# Nanobody edits at the interface with a bacterial polyketide cyclase family protein

Target, a bacterial protein of the polyketide cyclase / dehydrase and lipid transport family: MSQSIFAQKSYDYIKYIDEVKGKRTVYTEIDINASPDAVKKIFLEFDQWFKWCKVFPKIEILSGDINDIASKPKLDLTLDFGRKNDPQKAPVNPIITVNSKKVFVWGVYNGILIKAEHVFVFEPTNEGKGTRLIHYETMKGMLSPFLMTNKVKANMAEHYNIMNQDLKNFCENRNQ

Starting nanobody (VHH, 112 residues): EVQLVESGGGLVQAGGSLRLSCVASGISLSFILVAWYRQPPGNERDWVATIVNGKELLADSVKGRFTVSRDNAKNTLYLQMNSLEPEDTATYYCWDVFKGIWGQGTLVTVSS

Backbone model:
């Protein structure tokens, strides 16, 4: 079998969770009554996100192949925290850097200015019938103190918990 | 579509000054984060200057000589370059940090 067809990078983001909490990190989690494969399949249906995801009402693949990380797949995202005239609605174009069985990561990588990674981990629970979704974002670099203040972290956590609940509801209803 | 267009480059003698402009279109500059980079001949692009939350951030190599500012009414980011040195010779770019979009660049040549 050729390894070159399915070469994808994977990180063990789980073992670093305790090390990343408390810095410029926003950490959330939720339990979903659906298998990791079912949750991740729904998660990867980006054209269906408008049906369930209030926080990222727009998500599209701009370029590259999501199944080939070497192609540097690029997303077009818009964040919406539900506030009128919210400047956080500005579009963001991160690169997908991990798409493995358990882990999905997108990030913005810009030299010394910023390294922002948005991480989703799909851990099996209930003997594989359930999922613990671990959902966190980290920021490093010169811009991170100005972009991820304590007030911003609290707001991000609130909205990422809303997203987690929306995904949970959509997955559990769709499997009914 | 977000587009960034740099201008104001040229040939200048050491010790001189230039002001570069980066005009954004397709979005208000107030909704994006744009930085100045430069690429010296035969080298990689290096960060030069950014303004974020009203705070000016500068690379060590240009502190005291360059300033960065913006004019939201003109949707323009500026780089004021003073006391120019031959080492400042480069193509200068503006870069949308979160969309990953570069301008076309403007060439600055500093002669001794």
């Amino acid at each position: 079998m050729s390894q070159s067809i399915f070469a994808q990078k994977s990180y063990d983001y789980i073992k670093y969770i305790d090390e990343v909490k408390g810095k410029r990190t926003v950490y959330t989690e939720i339990d979903i009554n659906a298998s990791p494969d079912a949750v991740k399949k729904i998660f990867l249906e980006f054209d269906q996100w408008f049906k369930w995801c209030k926080v990222f009402p727009k998500i599209e693949i701009l370029s590259g192949d999501i199944n080939d990380i070497a192609s540097k797949p690029k997303l077009d995202l818009t964040l919406d925290f539900g506030r009128k005239n919210d400047p956080q609605k500005a579009p963001v174009n991160p690169i997908i850097t991990v798409n493995s069985k358990k882990v999905f990561v997108w990030g913005v990588y810009n030299g010394i200015l910023i390294k922002a990674e948005h991480v989703f981990v799909f851990e099996p629970t209930n003997e594989g019938k359930g999922t613990r979704l671990i959902h966190y974002e980290t920021m490093k670099g010169m811009l991170s103190p100005f972009l991820m203040t304590n007030k911003v972290k609290a707001n991000m956590a609130e909205h990422y918990n809303i997203m987690n609940q929306d995904l949970k509801n959509f997955c559990e209803n769709r499997n009914q | 579509e977000v587009q960034l267009v740099e201008s104001g480059g040229g040939l200048v003698q050491a010790g001189g000054s230039l002001r570069l402009s980066c005009v954004a279109s397709g979005i208000s500059l107030s909704f994006i984060l744009v930085a100045w980079y430069r690429q010296p001949p035969g080298n990689e692009r290096d960060w030069v200057a950014t303004i974020v939350n009203g705070k000016e951030l500068l690379a060590d190599s240009v502190k005291g000589r360059f300033t960065v500012s913006r004019d939201n009414a003109k949707n323009t980011l500026y780089l004021q370059m003073n006391s120019l040195e031959p080492e400042d010779t480069a193509t200068y770019y503006c870069w949308d940090v979160f969309k990953g979009i570069w301008g076309q660049g403007t060439l600055v040549t500093v002669s001794s």

The site was largely hydrophobic. It included target Pro91, Val92, Val108, Leu113 and Ile114 on strands, Met142 and Leu143 in a loop, and helical Phe146 and Leu147, with Asn93 and Asn110 as polar partners. Initially, the binder's CDR3 lay against the strands, CDR2 gathered around target Phe146, and CDR1 reached target Pro87 and Pro91.

Numbering is sequential along each chain and follows no antibody scheme. All structures and effects on binding were computed predictions, and none was measured.

## 1. Trp95Tyr and Phe98Trp

Together, the CDR3 edits Trp95Tyr and Phe98Trp were expected to improve binding over the starting design. Tyr95 kept the packing against target Asn110 and added a hydrogen bond to it. Trp98, like the phenylalanine, lay against target Val92, Val108 and Leu147 and formed a backbone hydrogen bond with Asn93, although contact with Ile114 lapsed. Binder Phe31 also gained contact with target Gln88.

The new bond or the larger ring may have helped, but neither edit was tested alone. Both were carried into the current lead.

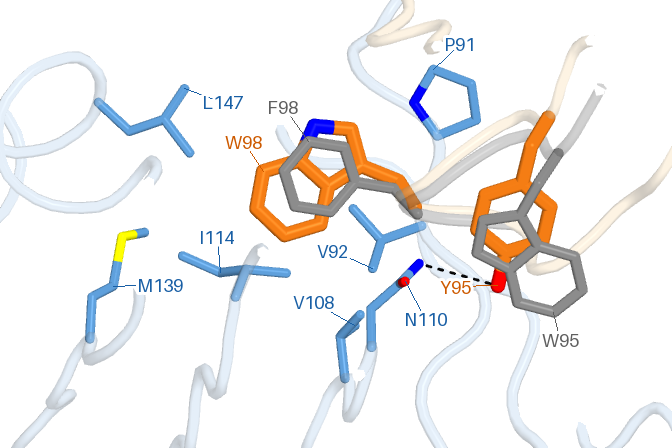
Trp95Tyr and Phe98Trp (old side chains gray, new orange) are shown with target residues in blue, including Val92, Val108, Asn110 and Leu147. Each close-up shows one of several predicted models, with close polar atoms joined by dashes; the text goes by what most predictions agree on, which may be fewer bonds.

## 2. Leu57Ser

The bottom line on Leu57Ser, in CDR2, was poorer predicted binding than the current lead. Leucine had packed against target Phe146, whereas serine only grazed Met142 and Leu143. Binder Tyr95 also lost its packing against target Asn110. A small polar side chain probably left the aromatic ring of Phe146 less well covered. The edit was dropped.

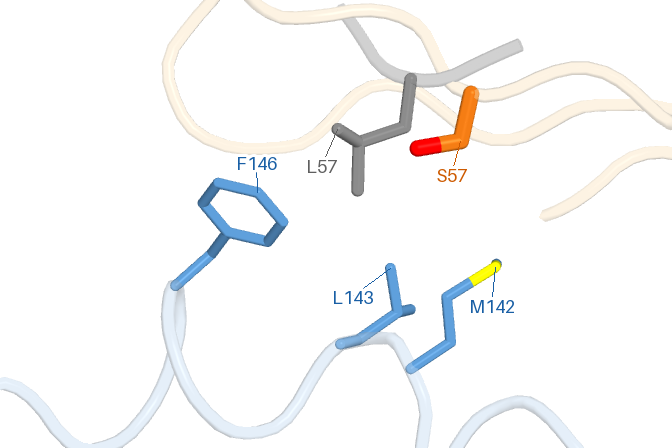
Leu57Ser is shown with target Met142, Leu143 and Phe146.

## 3. Phe31Pro

Phe31Pro, in CDR1, was likely a wash according to the prediction. Phenylalanine had rested against target Gln88, while proline just brushed Ala90. The aromatic contact with that polar loop residue apparently contributed little, and the current lead was retained.

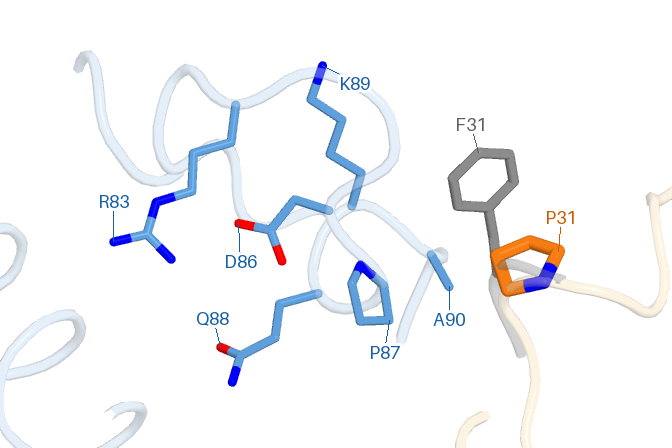
Phe31Pro is shown with target Arg83 and Asp86 through Ala90.

## 4. Lys55Arg

With Lys55Arg, in CDR2, predicted binding persisted about unchanged relative to the current lead. Both side chains lay against target Phe146. Each is long and positively charged, and the two seemed to suit the aromatic ring equally. Lys55 stayed.

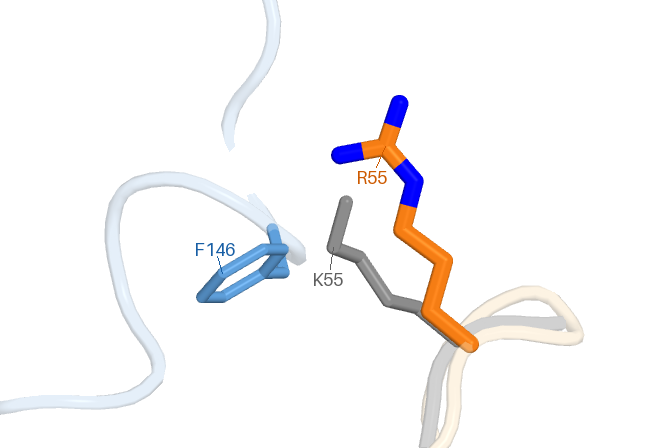
Lys55Arg is shown beside target Phe146.

## 5. Ile27Asn

Ile27Asn, in CDR1, was expected to leave binding much as it was. Packing against target Pro91 dwindled to a glancing contact, and binder Phe31 no longer rested on target Gln88. Tolerance of both losses suggested that these contacts were secondary. The edit was not kept.

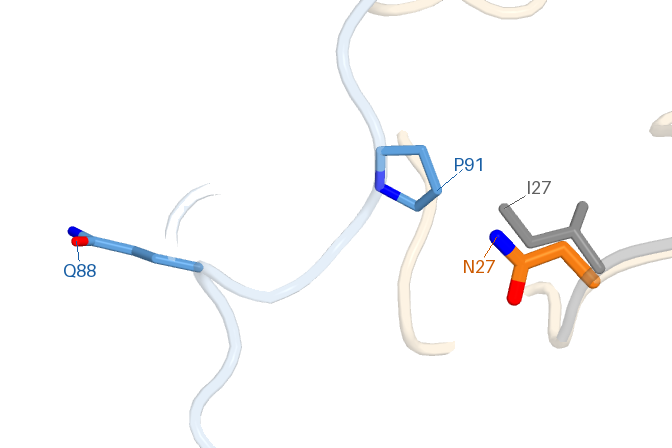
Ile27Asn is shown with target Gln88 and Pro91.

## 6. Phe31Leu

The computed verdict on Phe31Leu was that binding was essentially unaffected. Leucine took over the phenylalanine's contact with target Gln88, so an aliphatic group appeared to serve as well as a ring. The current lead stood.

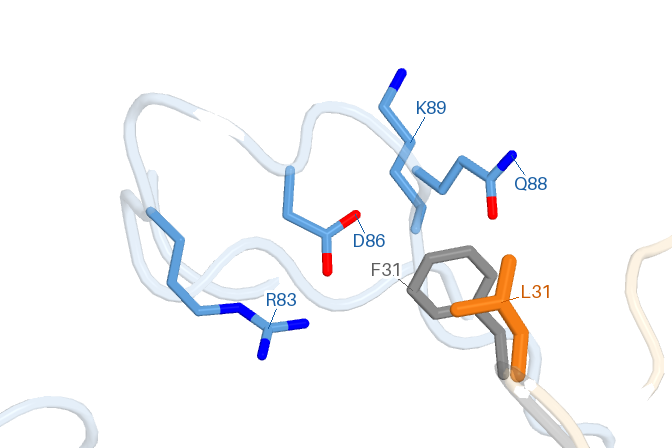
Phe31Leu appears alongside target Arg83, Asp86, Gln88 and Lys89.

## 7. Tyr95Leu

Tyr95Leu was predicted to be neither an improvement nor a setback. Leucine scarcely reached target Asn110 and could not supply the tyrosine's hydrogen bond. Binder framework residue Tyr37 also lost its bond to Asn110, but the backbone of binder Val97 gained one. That replacement partner may have offset the losses. Tyr95 remained in the current lead.

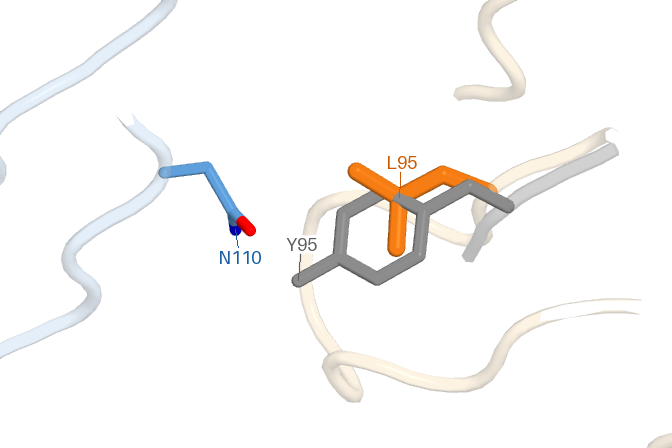
Tyr95Leu is shown beside target Asn110.

## 8. Ser28Gly

For Ser28Gly, in CDR1, modelled binding stayed level with the current lead. Serine had only skimmed target Gln88, and glycine made no consistent contact, so there was probably little to lose. The edit was set aside.

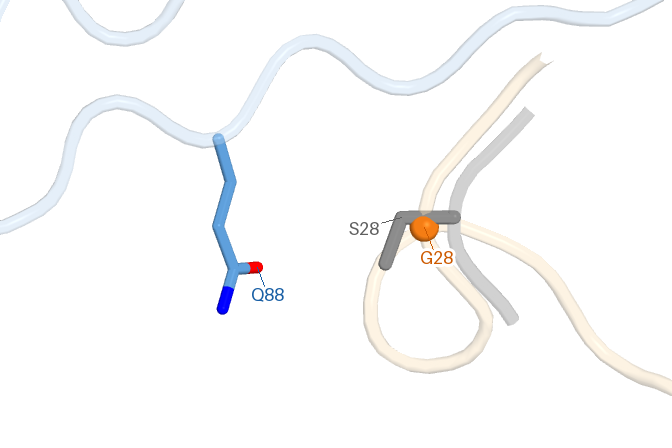
Ser28Gly is shown with target Gln88.

## 9. Ile27Gln

Ile27Gln was expected to leave binding about the same. Glutamine preserved the packing against target Pro91, plausibly through its methylene groups, and its amide brought no evident benefit. Ile27 was retained.

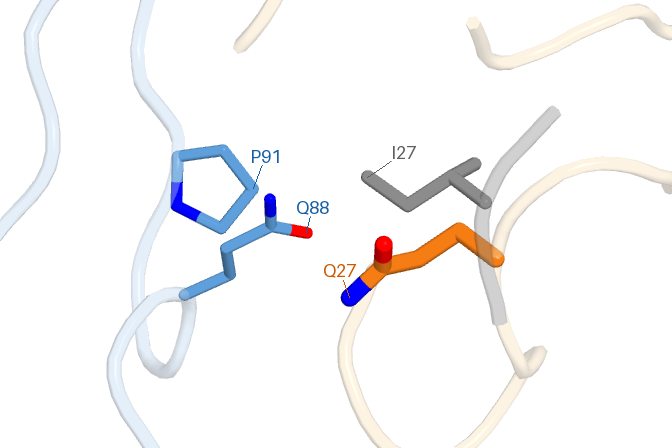
Ile27Gln appears with target Gln88 and Pro91.

## 10. Phe31Thr

The bottom line on Phe31Thr was no appreciable change in predicted binding. Packing against target Gln88 gave way to a faint contact with Ala90. Proline, leucine and threonine had now all matched phenylalanine, which implied little preference at this position. The current lead was unchanged.

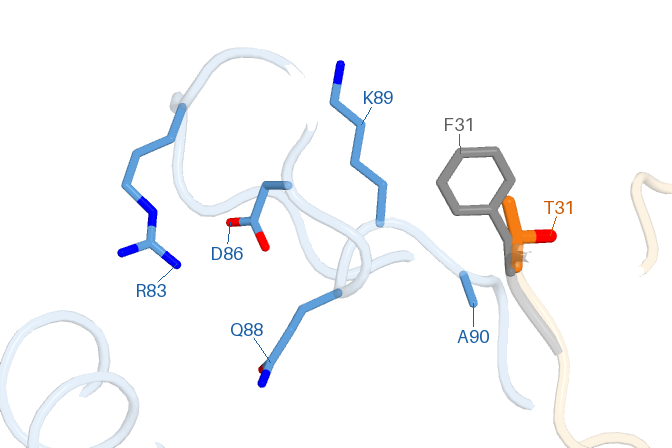
Phe31Thr is shown with target Arg83, Asp86, Gln88, Lys89 and Ala90.

## 11. Lys99Arg

Lys99Arg, in CDR3, was likely an improvement, as modelled. Lysine had packed against target Pro91 and Asn93 and hydrogen-bonded to the latter. Arginine lost that bond but kept both packing contacts and added Val92. Its longer side chain and flat guanidinium group may have covered this stretch well enough to outweigh the loss. The edit joined the current lead.

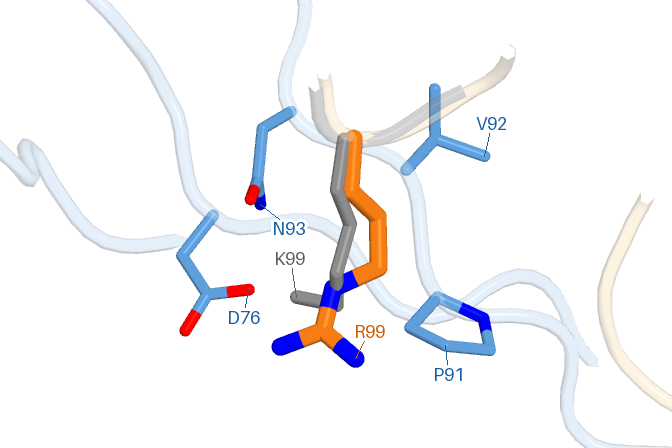
Lys99Arg is shown with target Asp76, Pro91, Val92 and Asn93.

## 12. Tyr95His

With Tyr95His, predicted binding improved relative to the current lead. Histidine kept a hydrogen bond to target Asn110 without the tyrosine's packing. A compact polar ring may have made that bond with a better fit, but the contacts alone did not explain the gain, particularly as leucine had matched tyrosine without a side-chain bond. His95 was carried forward.

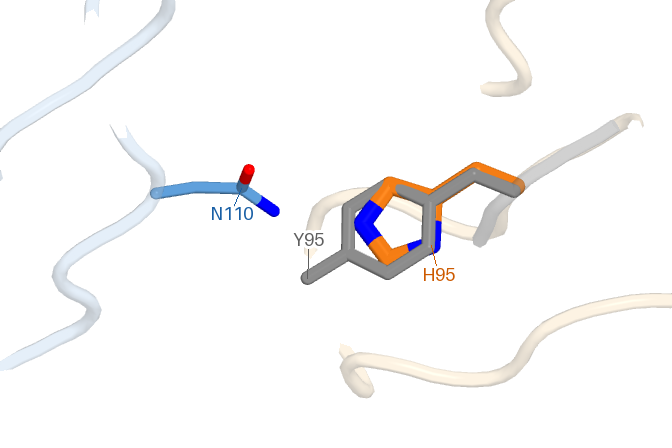
Tyr95His is shown beside target Asn110.

## 13. Ile27His

Ile27His was expected to leave binding roughly as it was. Histidine lay against target Pro91 as isoleucine had. Taken with asparagine and glutamine, it suggested that this position did not need a hydrophobic side chain. The edit was not adopted.

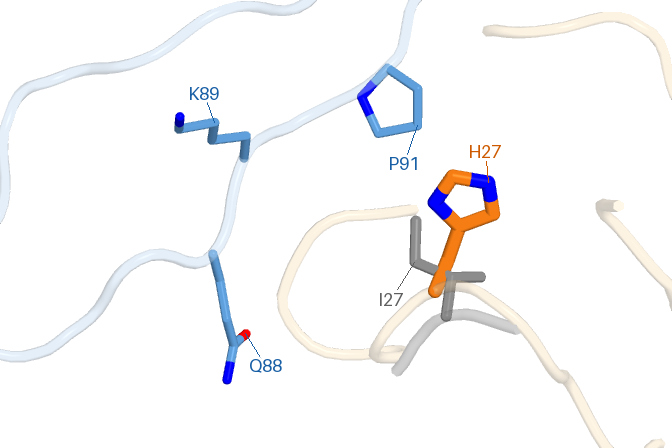
Ile27His appears with target Gln88, Lys89 and Pro91.

## 14. Phe31Gly and Trp98Leu

The verdict on Phe31Gly with Trp98Leu was far poorer predicted binding. In the current lead, Trp98 contacted target Val92, Val108, Ile114, Ala116 and Leu147. Leucine retained only Val92 and the backbone hydrogen bond with Asn93. Gly31 lost the phenylalanine's marginal contacts with target Gln88 and Ala90, while binder Leu33 gained packing against target Leu143.

Given the earlier tolerance at position 31, lost hydrophobic coverage at 98 was the likelier cause, although this step did not separate the edits. Both were discarded.

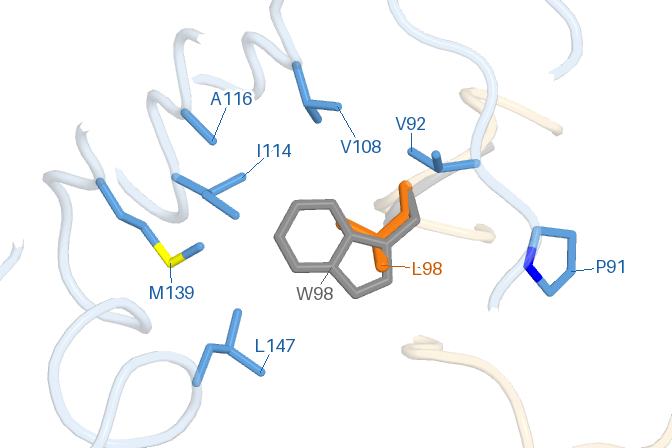
Trp98Leu is shown with target residues including Val92, Val108, Ile114, Ala116 and Leu147.

## 15. Trp98Ser

Trp98Ser was predicted to be a large setback. Serine kept contact with target Val92 and the backbone bond with Asn93, but lost Val108, Ile114, Ala116 and Leu147. New packing of binder Leu33 and Thr50 against target Leu143 did not compensate. This single edit isolated the importance of the tryptophan, whose broad ring probably buried nonpolar surface across both strands and helix. Trp98 was retained.

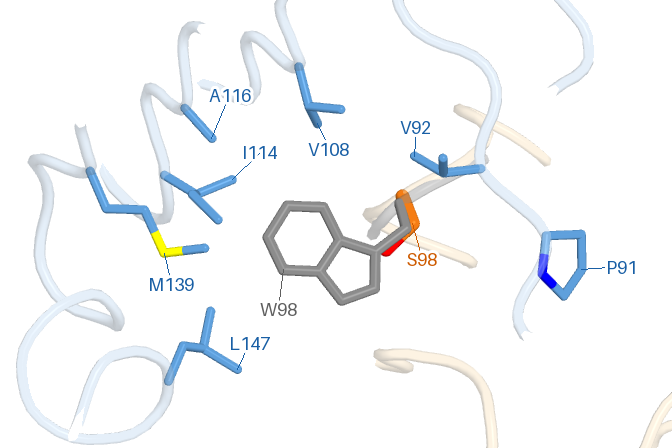
Trp98Ser is shown among target residues including Val92, Val108, Ile114, Ala116 and Leu147.

## Final design and interface preferences

The best design carried Trp95His, Phe98Trp and Lys99Arg relative to the start, all in CDR3. It was predicted to bind far better than the starting nanobody, and its interface was modelled with confidence.

Final sequence: EVQLVESGGGLVQAGGSLRLSCVASGISLSFILVAWYRQPPGNERDWVATIVNGKELLADSVKGRFTVSRDNAKNTLYLQMNSLEPEDTATYYCHDVWRGIWGQGTLVTVSS

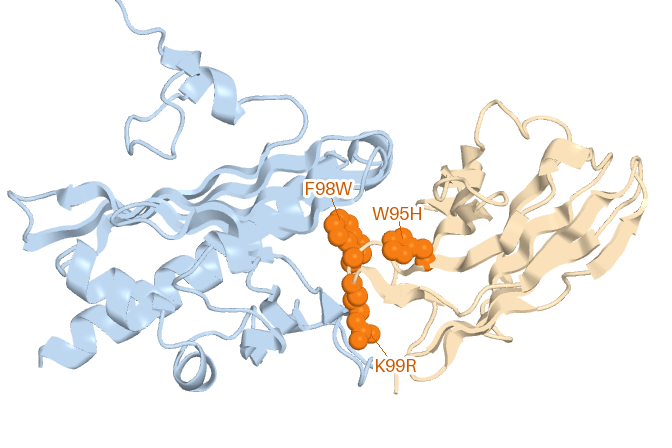
The final complex is shown with the target in pale blue, the binder in pale orange and the side chains that differ from the start as orange spheres.

The predictions favored a large aromatic side chain at binder position 98, where tryptophan spanned target Val92, Val108, Ile114, Ala116 and Leu147. They also favored arginine at 99 along target Pro91 to Asn93, and histidine at 95 as a compact hydrogen-bonding partner for target Asn110. In CDR2, they preferred hydrophobic leucine to serine at 57 against target Phe146, and accepted lysine or arginine at 55.

Binder Val52 and Asn53 also engaged target Phe146, and framework Tyr37 and Trp47 covered target Leu113, but these positions were never varied. Single edits at CDR1 positions 27, 28 and 31 made little difference. The changes to avoid, on these predictions, were shrinking Trp98 or making position 57 small and polar, since each gave up contact with the target's hydrophobic surface.